The target was a TusA family sulfurtransferase from Asticcacaulis, or possibly one domain of it. Its binding site ran across exposed strands, with a helix on one side and loops on the other.

The target sequence was: MNEPEHFIDARGHRCPVPTLKLRKYLESLSAEAQVTLWADDPMVQIDVPHFCIKNNYILESSYKTDEFWVFVVTCAPRIKPYLMGVTSV

The starting antibody Fv was: VH: QVQLVESGGGSVQPGRSLRLSCEASGFTGEVVGSHWVRQPPGKGLEWVSSIRDYSDNTAYADSVKGRFTISRDNARNSLYLQMNSLRLEDTAFYYCAKATVRRDNLLEPNVYWGQGTLVTVSS VL: QSVLTQPPSASGTPGQRVTISCSGSSSNIGRMGVYWYQQLPGTAPKLLIYRSNQRASGVPDRFSGSRSGTSASLAISGLRSEDEADYYCAAQGILNMTKYVFGTGTKVTVL

In silico complex, binder last:
Amino acid sequence: MNEPEHFIDARGHRCPVPTLKLRKYLESLSAEAQVTLWADDPMVQIDVPHFCIKNNYILESSYKTDEFWVFVVTCAPRIKPYLMGVTSV
Amino acid sequence: QVQLVESGGGSVQPGRSLRLSCEASGFTGEVVGSHWVRQPPGKGLEWVSSIRDYSDNTAYADSVKGRFTISRDNARNSLYLQMNSLRLEDTAFYYCAKATVRRDNLLEPNVYWGQGTLVTVSS
Amino acid sequence: QSVLTQPPSASGTPGQRVTISCSGSSSNIGRMGVYWYQQLPGTAPKLLIYRSNQRASGVPDRFSGSRSGTSASLAISGLRSEDEADYYCAAQGILNMTKYVFGTGTKVTVL
């Protein structure tokens, strides 16, 4: 298999478009999945990790080929425990 | 088919320097990360240093920062570790490791390791 | 983060299931993918698991990985004598993805 099931090609786009596409895709998923993002704007190496921290996603892998960056991100659980269980923050 | 061969190990006194080399061959994909990992005899693995091959970002373990320098020569397909001001606690097998992605399976990564080279620091 | 914590040993008889825990922090396992390595006696490590739960090429499906919170787990089902080895988890840091950390290692013994 040459391409993953959940895939976003954001090459040719500049910040903030790659992370907006990633957010939209992750929010559309109903179950846990690994989502792959390709991007060539150098800002993604800062923007994607910050996006994952802010939104509590897992950054499963991150690397640069000779042509573009690859990120693999796992979506959050569909139900937020903190909304169900009296979160203080 | 993929081979990583470390060299440059040996016995030296504290305060001296060594340079390790790692020669790589047989890759069918892209190397996206190169690493030095050490293992004191009879003990566990300890990360030493890494470089991202296409962005030249480097990082070092706190225990070696300022003393060790990672570098690479893509034309020779080589990875190096310059080790200065060696200490007794630097005694270990030193492995090189390379993370790859295959072009025909861009998301199927692998990590290859060499057999290690022994560095002994002793009076 | 200087080290991920693993139990020093685990054991089982042939055919049993063995699990190995790996405890980290919010700056590594809590946000980053987990790797697992097998080191057979006298050999270099070999990649078993990447991206927390994906098996590397050629790794039997009796090896599986999972994660929860700031911890990860490697399971070996159908334990075989050739599985007797040291096992290490590893992860990158979310704040500097060029930095790595290894687990303390777990020796698996097949009784």

Numbering ran sequentially along each chain. Antibody residues carry the label VH or VL, and all others belong to the target. Nothing here was measured: the structures were computed, and each outcome came from comparing predicted interfaces. The starting design served as the first lead.

The first candidate combined VL Arg31Asn and VL Gln92Arg. VL Arg31, in CDR-L1, hydrogen-bonded to Asn56 and paired its backbone with that of Leu59, while VL Gln92, in CDR-L3, only grazed Ser62. The modelled interface deteriorated sharply, leaving no reliable pose. Either substitution could have been responsible.

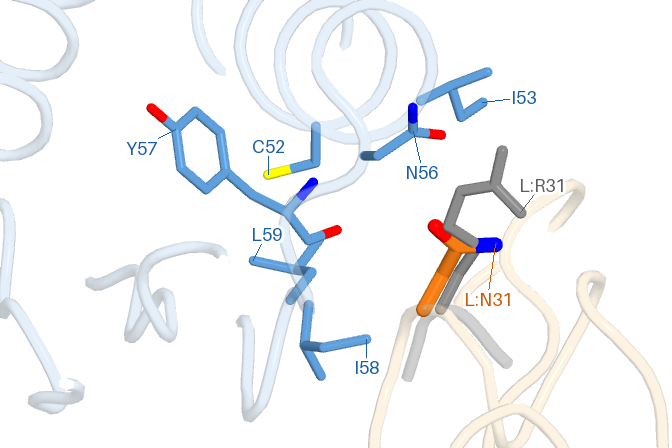
VL Arg31Asn is laid onto the earlier pose near Asn56 and Leu59, with the old side chain gray, the new one orange and the target blue. The close-ups each come from a single predicted structure, whose polar contacts are dashed; a bond that most other predictions lack is treated as absent in the text.

The next candidate paired VL Arg31Asn with VH Asn105Asp, at a CDR-H3 position that brushed Met1 and Asn2. It scored far below the current lead and could not be placed with confidence. Suspicion fell on the shared loss of VL Arg31, though the added negative charge might also have mattered.

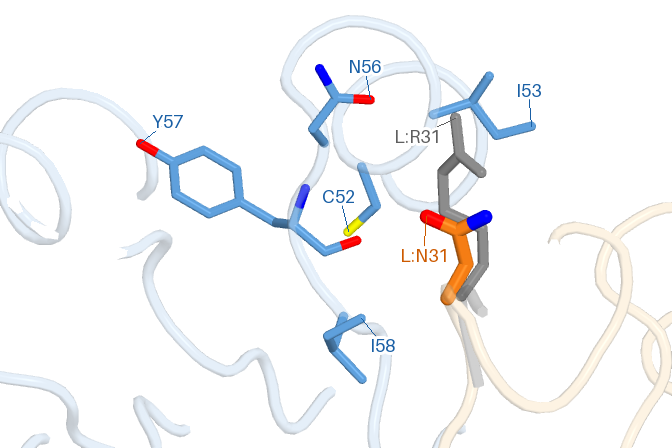
VL Arg31Asn is overlaid on the earlier pose beside Ile53, Asn56 and Ile58.

VH Gly29Val added a side chain in CDR-H1, where the glycine had no persistent target contact. The modelled interface was essentially unchanged. The valine made no lasting contact either, and the lead stayed as it was.

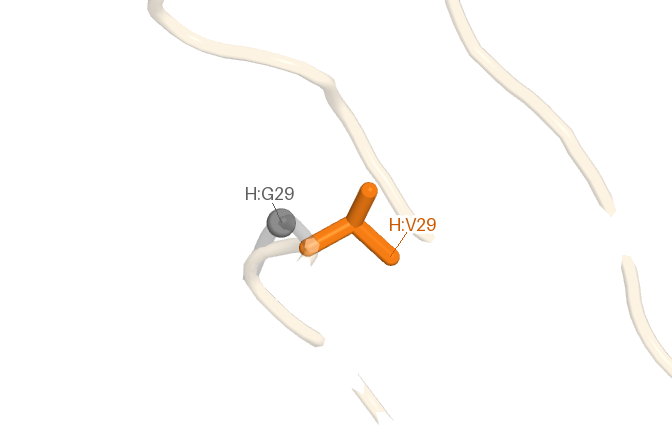
VH Gly29Val is shown with no target residue close enough to draw.

VH Tyr54Met replaced a CDR-H2 ring that lay against Lys64, Thr65 and Asp66. This was predicted to diminish binding. Methionine reached the same residues, so the contacts alone gave no explanation, but a flat, rigid ring may have covered this loop better than a flexible chain.

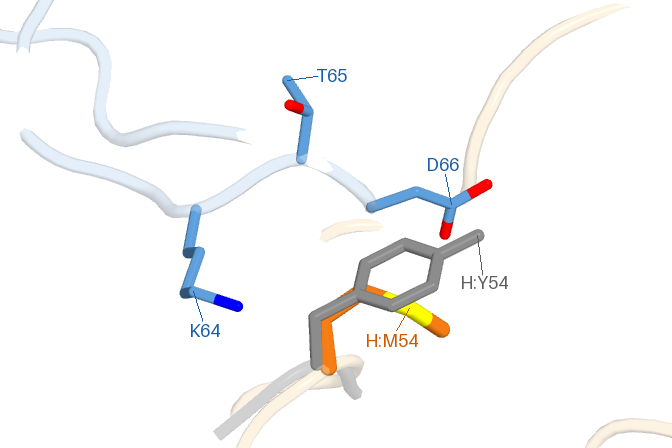
VH Tyr54Met appears beside Lys64, Thr65 and Asp66.

Then came VL Arg51Lys with VL Leu95Ala. VL Arg51, in CDR-L2, made a backbone hydrogen bond with Gln34, bonded to Ser61 and rested on Glu60 and Val72. VL Leu95, in CDR-L3, just reached Ile53. The pair scored far below the current lead, with no dependable pose. Keeping the positive charge had not sufficed, although the smaller alanine could equally have been the cause.

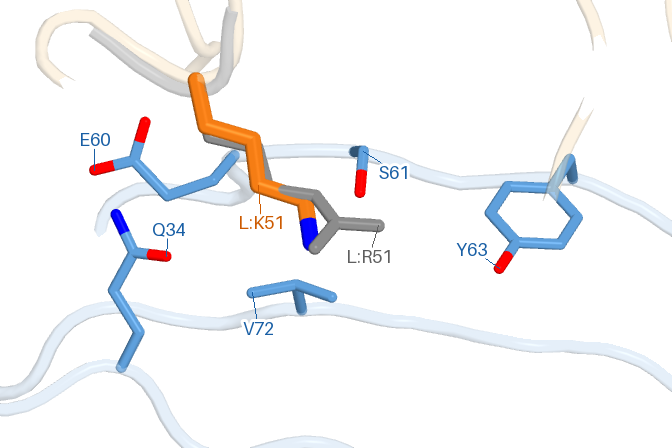
VL Arg51Lys is placed on the earlier pose near Gln34, Glu60, Ser61 and Val72.

VL Gly30Ala added a methyl group where CDR-L1 skimmed Ile58. The modelled interface deteriorated. The contact remained just as faint, so any cost may have lain in the loop's shape, since glycine allows backbone angles that alanine disfavors.

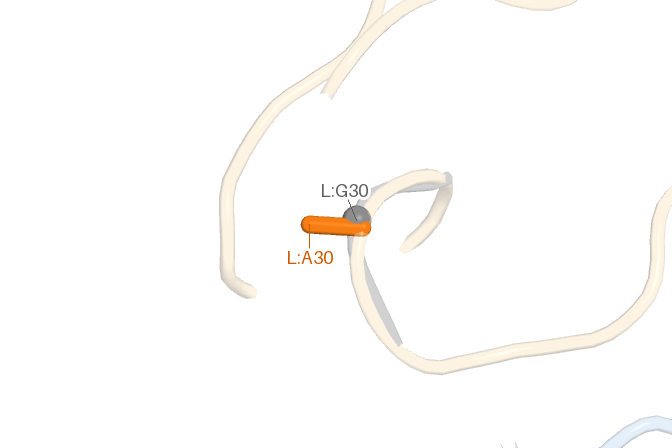
VL Gly30Ala is shown without target residues, none being near enough to draw.

VH Arg52Tyr was tried together with VL Met32Val. VH Arg52, in CDR-H2, bonded to the Ser62 backbone and lay on Trp69, while VL Met32, in CDR-L1, pressed against Leu59. Predicted binding fell steeply, and no trustworthy pose emerged. Arginine can donate hydrogen bonds while stacking on an aromatic ring, a role tyrosine might not have filled, but the two effects could not be separated.

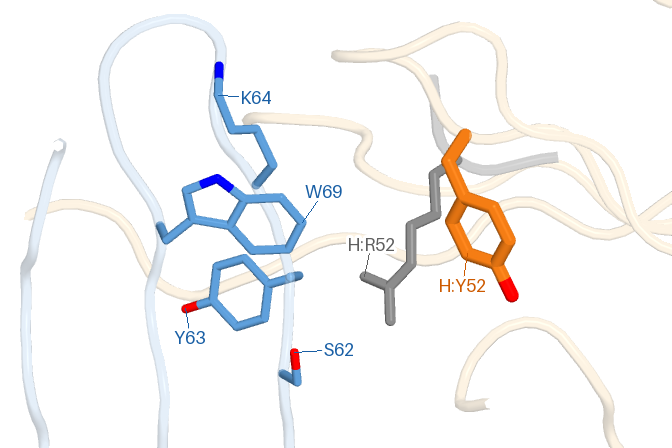
VH Arg52Tyr is superimposed on the earlier pose near Ser62 and Trp69.

VH Val101Pro altered a CDR-H3 residue that sat against Tyr63. This candidate scored far below the current lead and lacked a convincing pose. Proline restricts the backbone and removes its amide hydrogen, which may have distorted the loop.

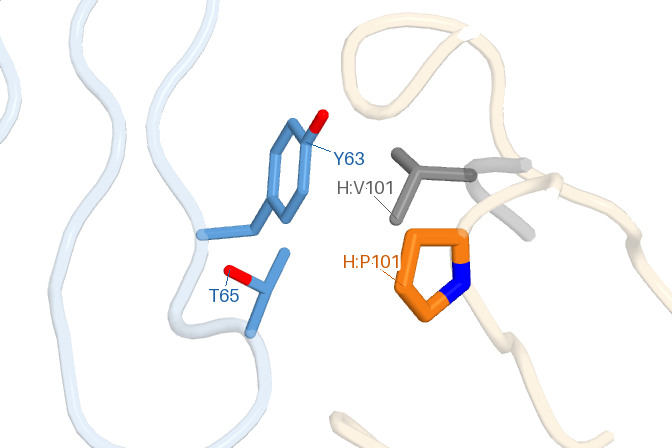
VH Val101Pro is shown with Tyr63 and Thr65.

VL Met32Tyr returned to the methionine that rested on Leu59. The modelled interface deteriorated severely, and the placement became uncertain. Methionine's slim, flexible chain may have fitted where a ring could not, right between the residues that paired with the target's backbone.

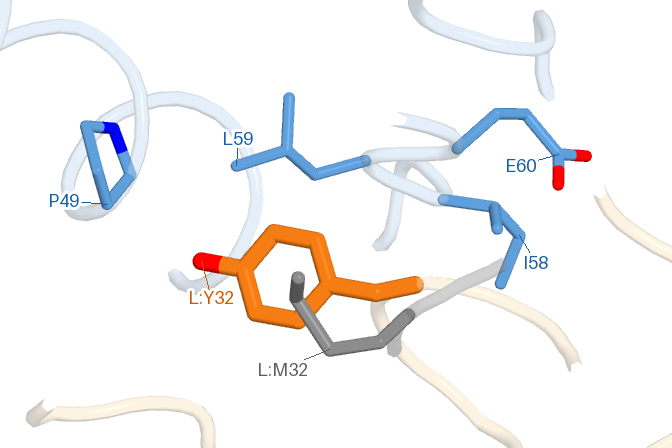
VL Met32Tyr is laid onto the earlier pose beside Pro49, Ile58, Leu59 and Glu60.

The following candidate carried VL Arg51Asn and VL Leu95Phe, changing the arginine against Gln34, Glu60, Ser61 and Val72 and the leucine at the edge of Ile53. The modelled interface improved, and this became the current lead. VL Asn51 gave up Val72 but kept the other contacts, and VL Phe95 settled onto Ile53. VL Gly33 gained a backbone bond with Glu60, and VL Asn53 bonded to Gln34, while VL Arg31 lost Asn56 and VL Ile94 lost Pro49. A closer fit to the strands and fuller coverage of the helix could both have contributed.

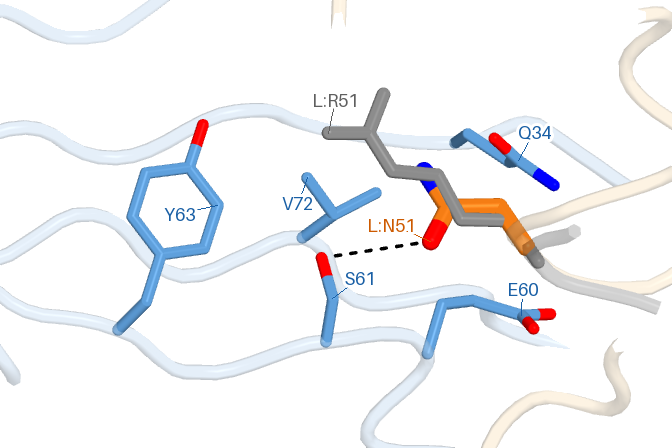
VL Arg51Asn appears among Gln34, Glu60, Ser61 and Val72.

VL Asn51Arg then reversed just one of those substitutions, at the position touching Gln34, Glu60 and Ser61. It scored below the current lead. The arginine regained Val72 but did not bond to Ser61, and the new bonds from VL Gly33 and VL Asn53 disappeared. This suggested that the compact asparagine let its neighbors approach the target, which mattered more than a positive charge near Glu60.

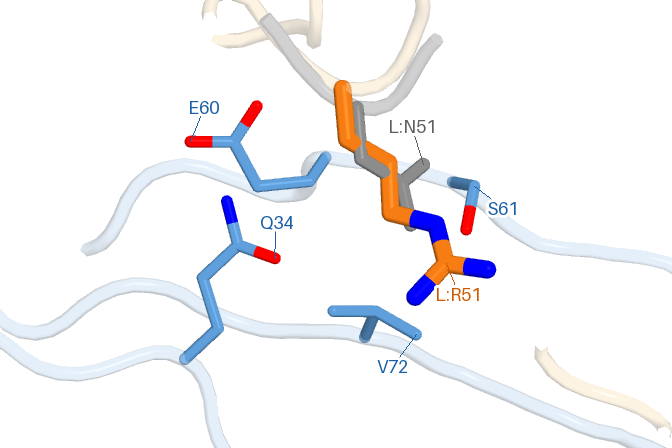
VL Asn51Arg is shown against Gln34, Glu60, Ser61 and Val72.

VL Arg31Asn was next tested alone. In the current lead, the arginine bonded to the backbones of Cys52 and Ile53, lay on Ile53 and maintained the Leu59 pairing. The substitution was predicted to diminish binding greatly, with no secure pose. Asparagine was probably too short to reach the end of the helix, which could also have accounted for the first two candidates.

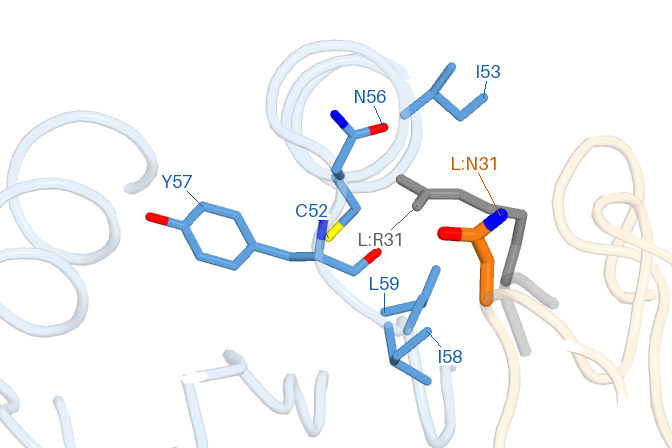
VL Arg31Asn is overlaid on the earlier pose near Cys52, Ile53 and Leu59.

Another candidate joined VH Leu106Ile to VL Tyr35Leu. VH Leu106, in CDR-H3, touched Pro4 and Trp38, whereas VL Tyr35, in CDR-L1, had no stable target contact. The modelled interface deteriorated markedly, leaving the pose unresolved. Branching near the backbone or losing a ring that supported the loops might have been to blame.

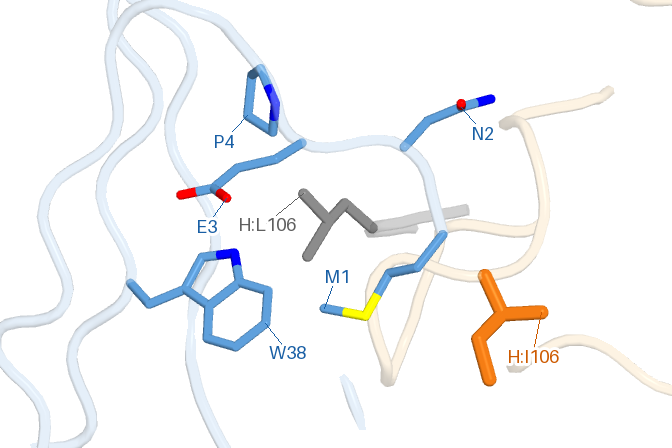
VH Leu106Ile is placed on the earlier pose near Pro4 and Trp38.

VH Asp53Tyr put a large ring in CDR-H2, where the aspartate had only glanced off Lys64. It scored far below the current lead, again without a credible pose. So faint a contact explained little, and the aspartate may instead have helped to shape its loop.

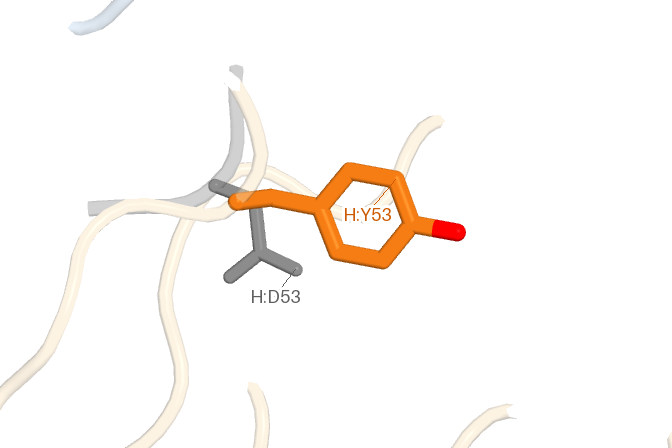
VH Asp53Tyr is laid onto the earlier pose, with no target residue close enough to draw.

VH Ser55Thr added a methyl group to a CDR-H2 residue with no consistent target contact. This was predicted to boost binding, and the candidate became the current lead, retaining VL Asn51 and VL Phe95. The threonine nestled against Lys64 and Trp69. Its extra carbon probably filled a small gap between the lysine's chain and the tryptophan's ring.

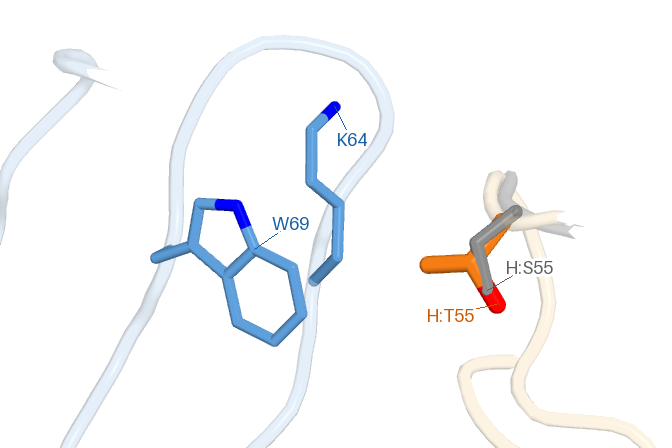
VH Ser55Thr is shown beside Lys64 and Trp69.

VH Leu106Pro was then combined with VL Asn51Arg. The leucine now leaned on Glu3, and the asparagine still met Gln34, Glu60 and Ser61. The modelled interface deteriorated substantially. The proline touched Trp38 and made a backbone bond with Tyr63, while VH Leu107 moved from Trp38 to Pro4 and Thr36, and VL Ile94 regained Pro49. The arginine lay on Glu60, Ser61 and Val72, but neither it nor VL Asn53 bonded to Gln34. The new packing apparently did not compensate for the lost hydrogen bonds.

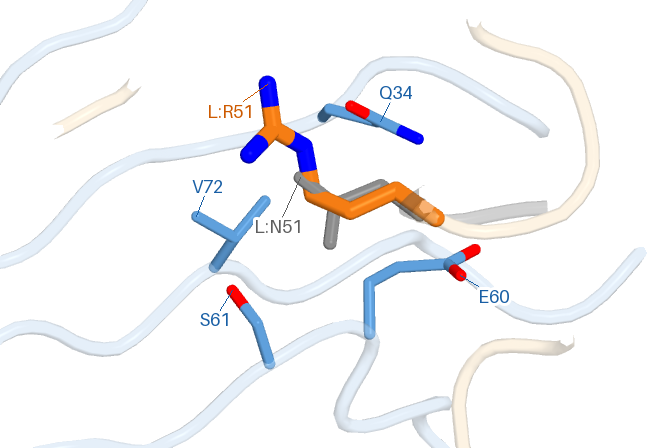
VL Asn51Arg appears with Gln34, Glu60, Ser61 and Val72.

A further candidate paired VH Leu106Pro, at the Glu3 contact, with VH Ala99Glu, at a CDR-H3 position that had no regular target contact. It scored far below the current lead and found no reliable placement. A charge at the loop's base or a stiffened backbone could have disturbed CDR-H3.

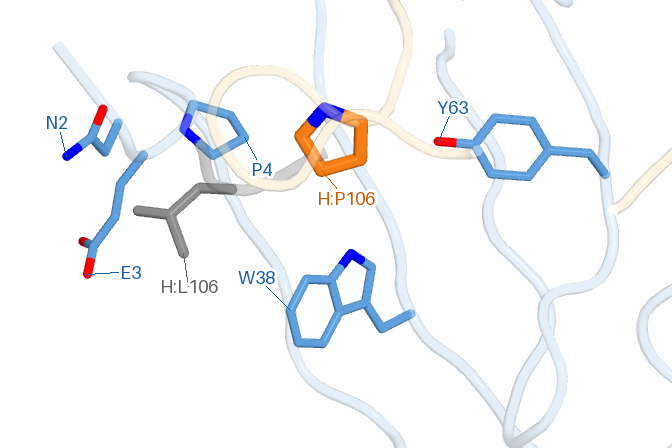
VH Leu106Pro is superimposed on the earlier pose near Glu3, Trp38 and Tyr63.

VH Tyr54Asn with VL Asn51Arg changed both the ring on Lys64, Thr65 and Asp66 and the asparagine at Gln34, Glu60 and Ser61. Predicted binding dropped sharply, and the pose shifted. VH Asn54 had no lasting contact, VL Gly33 lost its bond with Glu60, and VL Arg51 ended up against the likewise positive Lys64. Weakening both positions probably let the antibody slip.

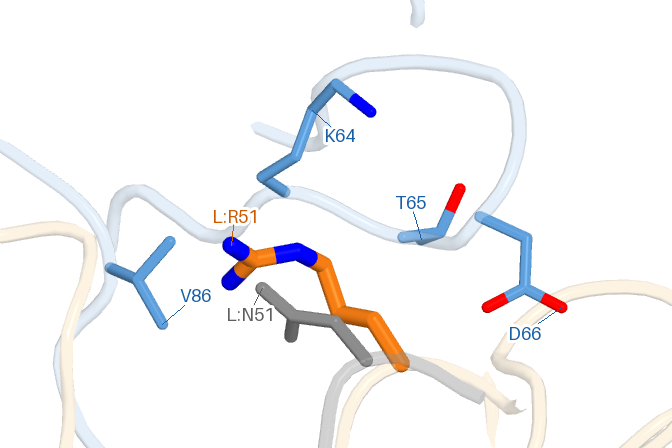
VL Asn51Arg is shown near Lys64, Thr65 and Asp66, with the old binder laid onto the new pose.

The best design overall was the candidate that introduced VH Ser55Thr, carrying VL Arg51Asn and VL Leu95Phe with it. It scored far above the starting design, and its interface was predicted with confidence.

Its sequence was: VH: QVQLVESGGGSVQPGRSLRLSCEASGFTGEVVGSHWVRQPPGKGLEWVSSIRDYTDNTAYADSVKGRFTISRDNARNSLYLQMNSLRLEDTAFYYCAKATVRRDNLLEPNVYWGQGTLVTVSS VL: QSVLTQPPSASGTPGQRVTISCSGSSSNIGRMGVYWYQQLPGTAPKLLIYNSNQRASGVPDRFSGSRSGTSASLAISGLRSEDEADYYCAAQGIFNMTKYVFGTGTKVTVL

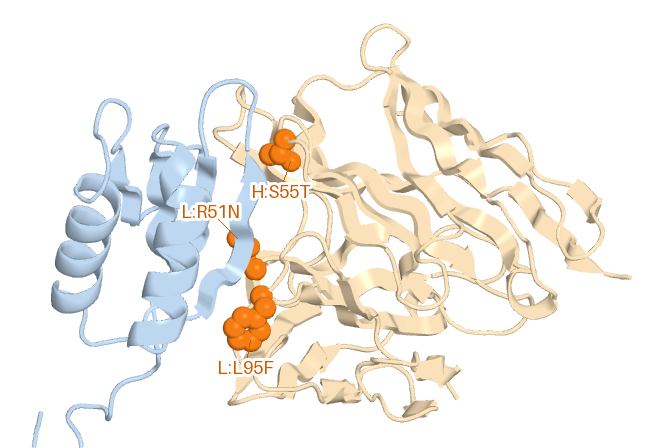
The final complex shows the target in pale blue and the binder in pale orange, with side chains that differ from the start as orange spheres.

Along the target's strands, the predictions favored backbone pairing from VL Arg31 and VL Gly33 to Leu59 and Glu60, supported by small polar side chains: VL Asn51, VL Ser52 and VL Asn53 around Gln34, Glu60 and Ser61. Toward the helix, they favored the long VL Arg31 and hydrophobic cover for Pro49, Ile53 and Leu59 from VL Met32, VL Ile94, VL Phe95 and VL Met97.

Around Lys64 and Trp69, they favored the ring of VH Tyr54 and the small branched VH Thr55, beside VH Arg52 bonded to Ser62. VH Val101 on Tyr63, VH Leu107 on Trp38 and Val70, and a salt bridge from VH Arg103 to Glu67 extended the modelled interface, although the last two were never varied.

The predictions argued against asparagine at VL 31, arginine at VL 51, tyrosine at VL 32 or VH 53, methionine at VH 54 and proline at VH 101, and for keeping glycine at VL 30. Changes at VH 52 and VH 106 also fared poorly, but were only ever tested alongside other substitutions.